A minibinder against an 8-oxo-dGTP diphosphatase

We start with a 63-residue minibinder, two helices and a short strand, set against an 8-oxo-dGTP diphosphatase from Synergistota. Its strand pairs with a strand of the target, while its helices cover a neighbouring, largely helical surface. Every structure and outcome here is computed, and none has been confirmed by experiment.

The target sequence: MSERKKVTAAVIFKNGKVLVAQRSPESSLPNKWEFPGGKMEENETPEDCLKREIQEELNIDIKVKEYLCSSFFDYNHISIELMAYTCEWQSGKLKNNEHQALSWLNPEELRGLDMAPADWPIVEFILKS

The starting binder: MEEVIEKLEEAADLIFEAMMEFIREGSKKAGGKTPYFNGKEAEIFEKMPEIYQKILKILKELQ

This is the structural model for those sequences.
Amino acid sequence: MSERKKVTAAVIFKNGKVLVAQRSPESSLPNKWEFPGGKMEENETPEDCLKREIQEELNIDIKVKEYLCSSFFDYNHISIELMAYTCEWQSGKLKNNEHQALSWLNPEELRGLDMAPADWPIVEFILKS
Amino acid sequence: MEEVIEKLEEAADLIFEAMMEFIREGSKKAGGKTPYFNGKEAEIFEKMPEIYQKILKILKELQ
Repeated sequence: MSERKKVTAAVIFKNGKVLVAQRSPESSLPNKWEFPGGKMEENETPEDCLKREIQEELNIDIKVKEYLCSSFFDYNHISIELMAYTCEWQSGKLKNNEHQALSWLNPEELRGLDMAPADWPIVEFILKS
Repeated sequence: MEEVIEKLEEAADLIFEAMMEFIREGSKKAGGKTPYFNGKEAEIFEKMPEIYQKILKILKELQ
């Protein structure tokens, strides 16, 4: 029986730039860049997951806005569903609690990042908008 | 060295476009909203960004 992971990603815009985060050297995809988010817990909605993960990782409160896209990667022993939403920073003081680095980039700059493979579809949707 | 840089820049652009087109093809299979990649496609797609990044690194070192 294949394992299924449901993961969320927050596309947080501020002043025309988008927030990206670099995974730690100790992680499973070391030093790769990603949109912040995380694995959904049982009976958790994507919105609740995003609010929880972003508060934990970045110390800010967000409003989850629009569904942007999903991507499905169906590997032999695991299936990954990544669900991305646009988000708005509501309150709090941005603090890096989990990642190696944070960066605010213009959308066109995303193409130069060493992104985790599953996050490239999010980039495609951002750039075609 | 300028011609070498130009050719590598062209190669990087083509690979990036191939990555974007690969994603769009996955979206077409899923009805245009959610790219879907089966096991082989997922493995192939993981390799494309690796190639892209290696070319970008070479370009950075040449400049």

Binder residues T34 to F37 run alongside target S70 to D74. From the binder's helices, F16, M19, I23, F45 and P49 gather around target W120, while D13 and R24 form salt bridges with target R111 and E124, respectively. Each step makes substitutions in the best binder so far, which we call the baseline.

When F16P and Y52I are applied, binding is expected to weaken sharply. Binder F16 lay against target R111, W120 and L127, and binder Y52 hydrogen-bonded to the R111 backbone. The variant cannot be placed reliably, so its contacts are unknown. Proline removes a broad ring and may disrupt the first helix, though either substitution could contribute.

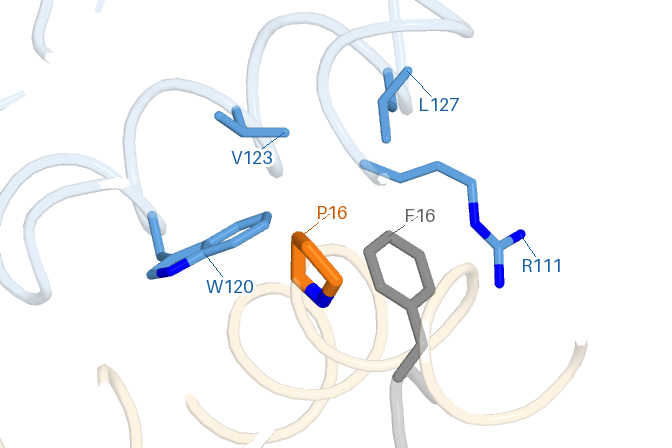
F16P laid onto the baseline pose, with the old side chain gray, the new one orange, and target R111, W120, V123 and L127 blue. In every panel, a dashed line is a polar contact in that particular model; the discussion ignores those that don't recur across predictions.

Y36F with F45V seems to diminish predicted affinity greatly, and no trustworthy pose emerges. Phenylalanine lacks the hydroxyl with which binder Y36 could bond to target D74. Valine is short and poorly suited to helices, so it probably cannot replace binder F45 against target F73 and W120.

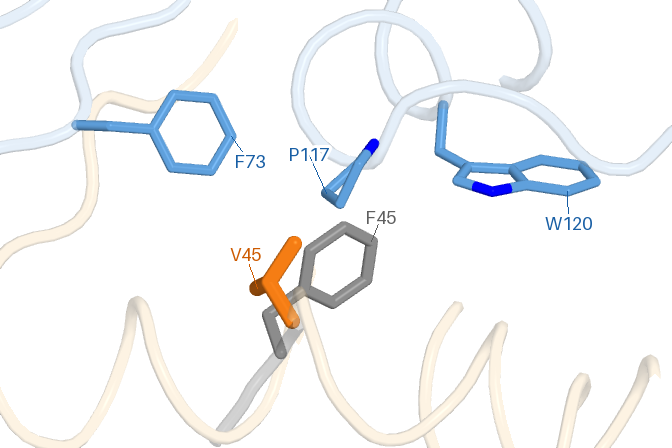
F45V laid onto the baseline pose near target F73, P117 and W120.

Relative to the baseline, I23M with E46M weakens the modelled association. Binder M23 keeps the same target neighbours, W120, P121 and E124. Binder M46 still touches target P117 but gives up the glutamate's hydrogen bond and packing with Y75. That loss may matter, as may the change of shape at position 23.

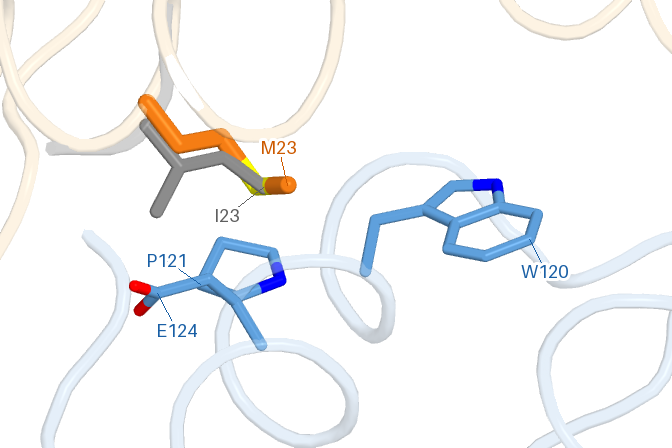
I23M beside target W120, P121 and E124.

With F37L and G39P, predicted binding should stay about the same. Leucine still rests on target F73, although binder position 37 loses its backbone hydrogen bonds to target F72 and D74. Proline trades the glycine's backbone bond to D74 for packing against it. Gains and losses may cancel, and we keep the starting design.

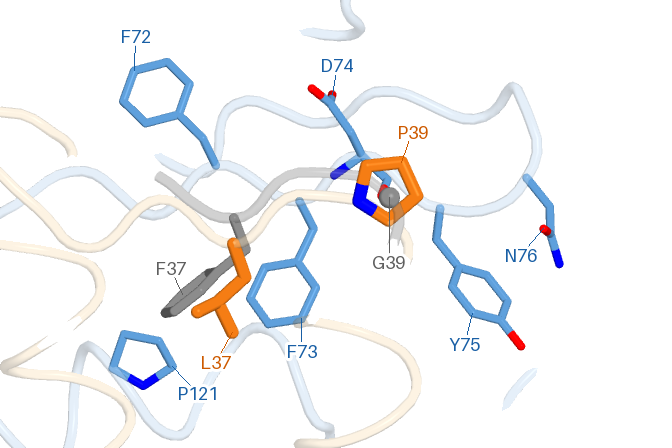
F37L and G39P along target F72 to N76, with P121.

Y36R with F37Y appears to lower computed affinity. Binder Y37 preserves the phenylalanine's contacts. Binder R36 stays on target F72 and forms a salt bridge with D74, but it also comes close to target R4. Repulsion between the arginines may outweigh the new bridge.

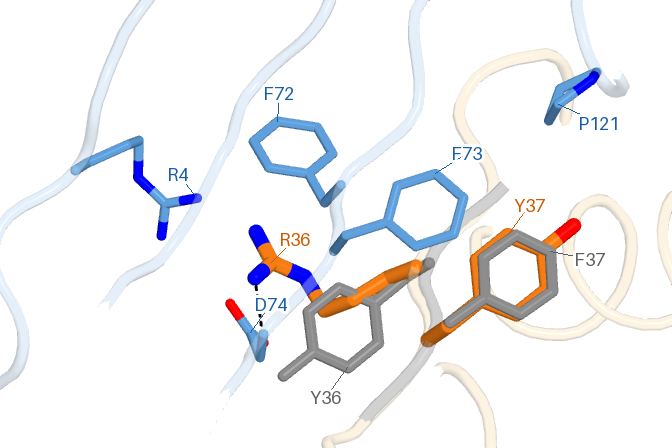
Y36R and F37Y with target R4, F72, F73 and D74.

Compared with the baseline, F37K with E46D greatly weakens the predicted association, leaving the binder's position uncertain. Lysine would bring charge to where a ring met target F73, and aspartate may be too short to reach target Y75 as glutamate did. We cannot separate these effects.

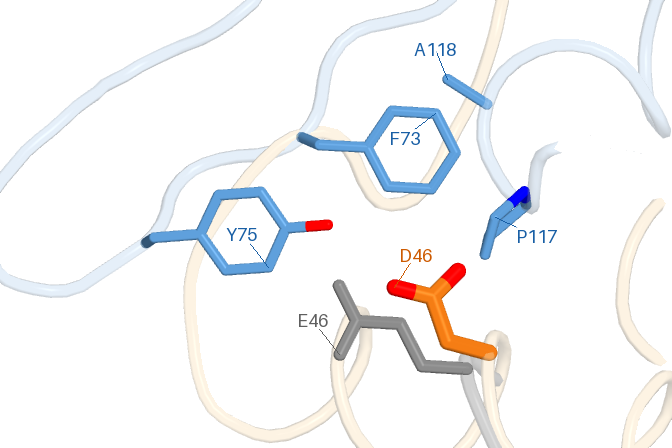
E46D superimposed on the baseline pose near target F73, Y75 and P117.

When we apply G39P and Y52F, binding is predicted to strengthen. Binder P39 exchanges the backbone bond to target D74 for packing against D74 and Y75, and it may also steady the start of the second helix. Binder F52 leans on target R111 in place of bonding to its backbone, and binder Q53 gains a hydrogen bond to the backbone of target G112. The pair shares the credit and enters the baseline.

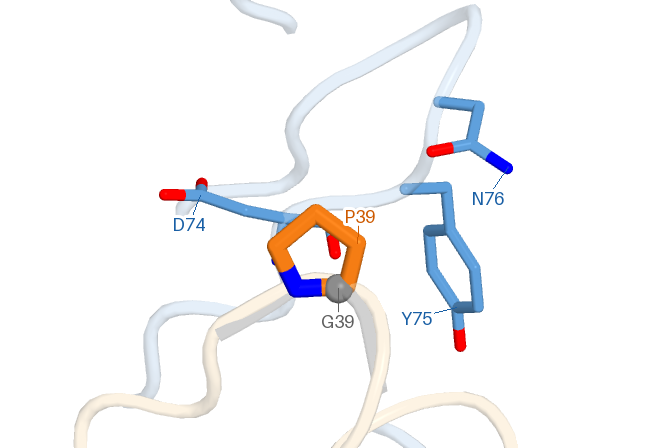
G39P beside target D74, Y75 and N76.

P35A with P49N seems to enhance predicted affinity. Alanine has the backbone NH that proline lacks, and binder A35 now bonds to target S70 as well as F72, extending the strand pairing. Binder N49 keeps the contact with target W120 and adds a hydrogen bond to it. Removing a proline from within the helix may help too. We carry both forward.

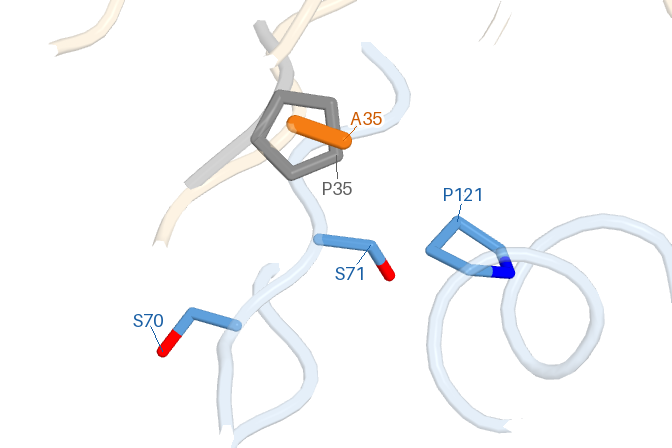
P35A with target S70, S71 and P121.

Against this baseline, F16D with Y36K weakens the modelled association severely. Binder D16 makes a salt bridge with target R111, but the ring's packing on R111, W120 and L127 disappears, as does the bridge from binder D13. Binder K36 retains target F72 and loses D74. A new charge pair seems poor compensation for so much lost packing.

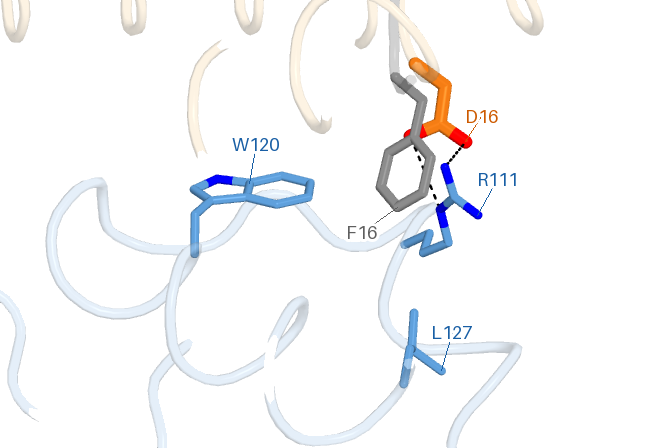
F16D facing target R111, W120 and L127.

Once D13W and F37Q are introduced, predicted binding should fall steeply. There is no dependable pose to inspect. Tryptophan cannot keep the aspartate's salt bridge to target R111, and glutamine, like lysine earlier, is probably too polar a partner for target F73.

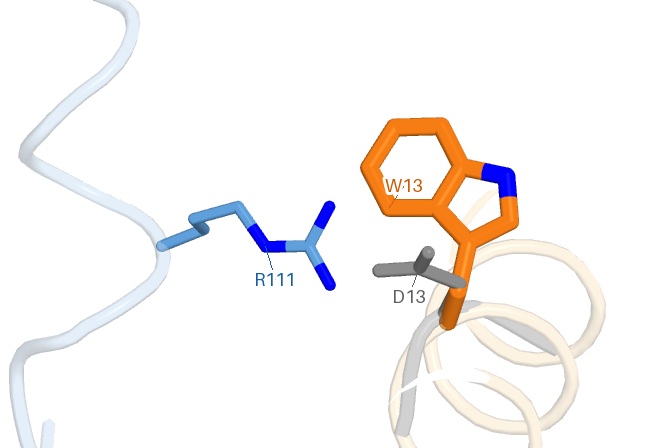
D13W overlaid on the baseline pose beside target R111.

M19I with N38R seems to cut computed affinity greatly. Binder position 38 only grazes target D74, before and after. Binder I19, however, fails to hold the methionine's contact with target W120, perhaps for lack of reach. Binder E46 and N49 also lose their hydrogen bonds to target Y75 and W120, and new packing elsewhere apparently does not compensate.

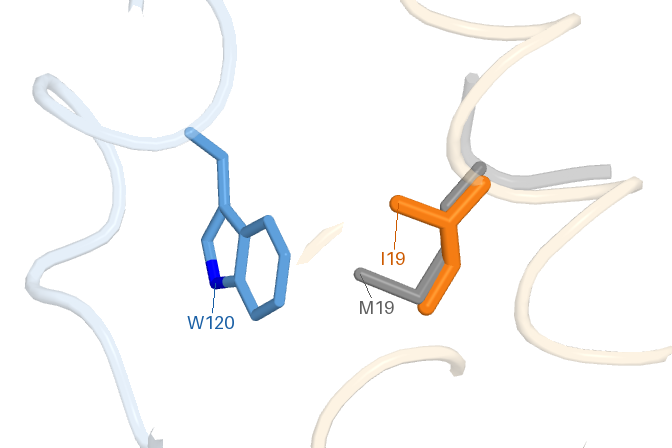
M19I next to target W120.

Relative to the baseline, M20W with A35L leaves the predicted association far weaker, with no reliable placement. Binder M20 lay against target E124, and binder A35 sat in the paired strand against target P121. Both replacements are bulkier, so crowding is a plausible cause at either site.

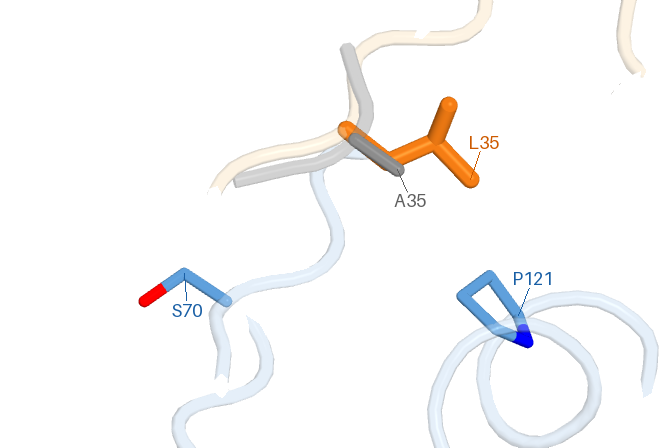
A35L with target S70 and P121.

When G32A and L56F are applied, binding is expected to weaken. Binder A32 only brushes target F125 and K128, while binder F56 turns a marginal contact with target G112 into packing. Binder K33 gains a hydrogen bond to target Y67 but leaves F125, and binder T34 leaves target S70. Replacing glycine may disturb the loop leading into the strand.

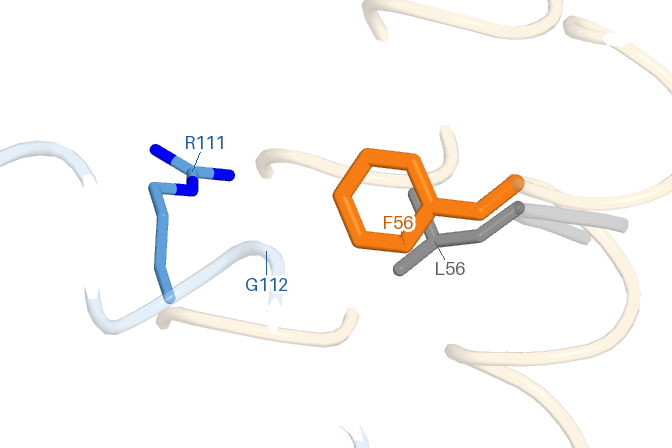
L56F near target R111 and G112.

F45M with F52Y appears to raise predicted affinity. Binder M45 gives up target F73 but keeps W120, and the restored Y52 trades packing on target R111 and W120 for its original backbone bond to R111. Elsewhere, binder M20 reaches target W120, binder F37 meets target P121, and binder N49 bonds to target D114. A flexible methionine may let the interface settle, though neither substitution is tested alone. This becomes the baseline.

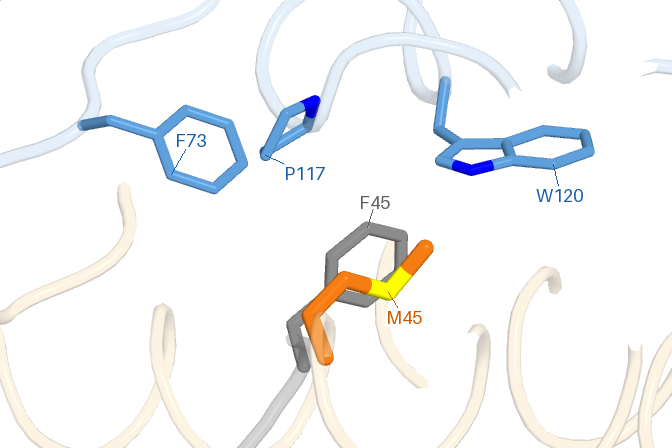
F45M among target F73, P117 and W120.

Compared with that baseline, S27R with M45F leaves the modelled association essentially unchanged. Where serine had no lasting contact, binder R27 forms a salt bridge with target E124 and bonds to the P121 backbone, but sits near the positive charge of target K128. Binder F45 regains target F73 as binder F37 loses P121. These effects may offset each other, and neither substitution is kept.

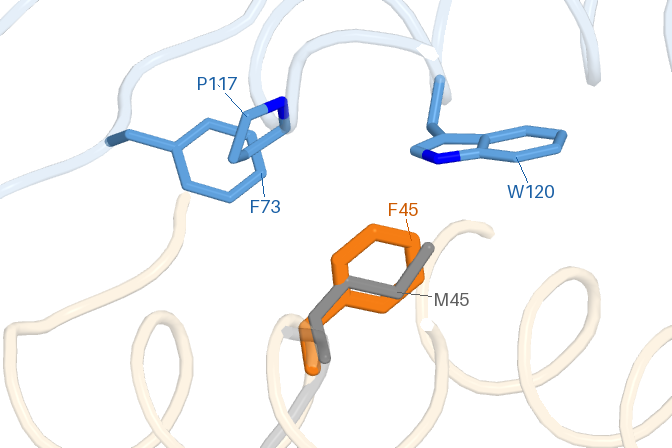
M45F among target F73, P117 and W120.

With I23N and Q53I, predicted binding should weaken greatly. Binder N23 gains a hydrogen bond to target E124 but loses W120, as does binder M20. Binder I53 still touches target D114 but cannot make the glutamine's bond to the L113 backbone. Each site seems to have received the wrong polarity.

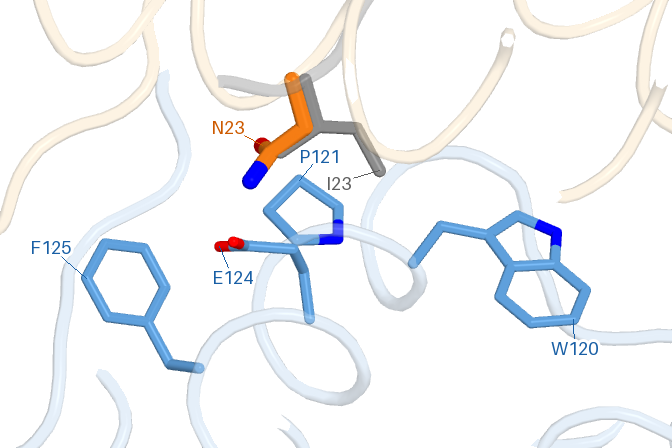
I23N with target W120, P121, E124 and F125.

The best design overall comes from the F45M and F52Y step, and it is predicted to bind far better than the start. It carries P35A, G39P, F45M and P49N, with position 52 back at tyrosine.

Its sequence: MEEVIEKLEEAADLIFEAMMEFIREGSKKAGGKTAYFNPKEAEIMEKMNEIYQKILKILKELQ

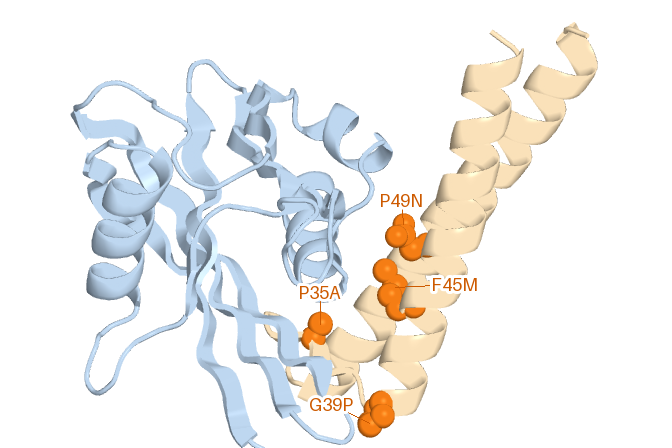
The final complex, with the target pale blue, the binder pale orange and the side chains that differ from the start as orange spheres.

So what does this target want? Because substitutions come in pairs, our reading of any single position is an inference. The predictions favor a hydrophobic enclosure for target W120, built from the binder's aromatic F16, long M19 and M20, and nonpolar I23. Binder position 45 accepts methionine or phenylalanine, and asparagine at 49 offers both packing and hydrogen bonding.

They also favor a strand paired with target S70 to D74. On the binder, that means a small residue with a free backbone NH at 35, tyrosine at 36 for target F72 and D74, and a hydrophobic residue at 37 for target F73, with proline fitting just beyond at 39. Around the rim, binder D13 and R24 supply complementary charges, while Y52 and Q53 bond to the target backbone, although phenylalanine also serves at 52.

The predictions argue against proline at binder position 16, short or polar replacements at 16, 19, 23 and 45, polar side chains at 37, and added bulk at 20 or 35. They also give little reward for a new salt bridge that sacrifices packing or lands beside a like charge, such as target R4 or K128.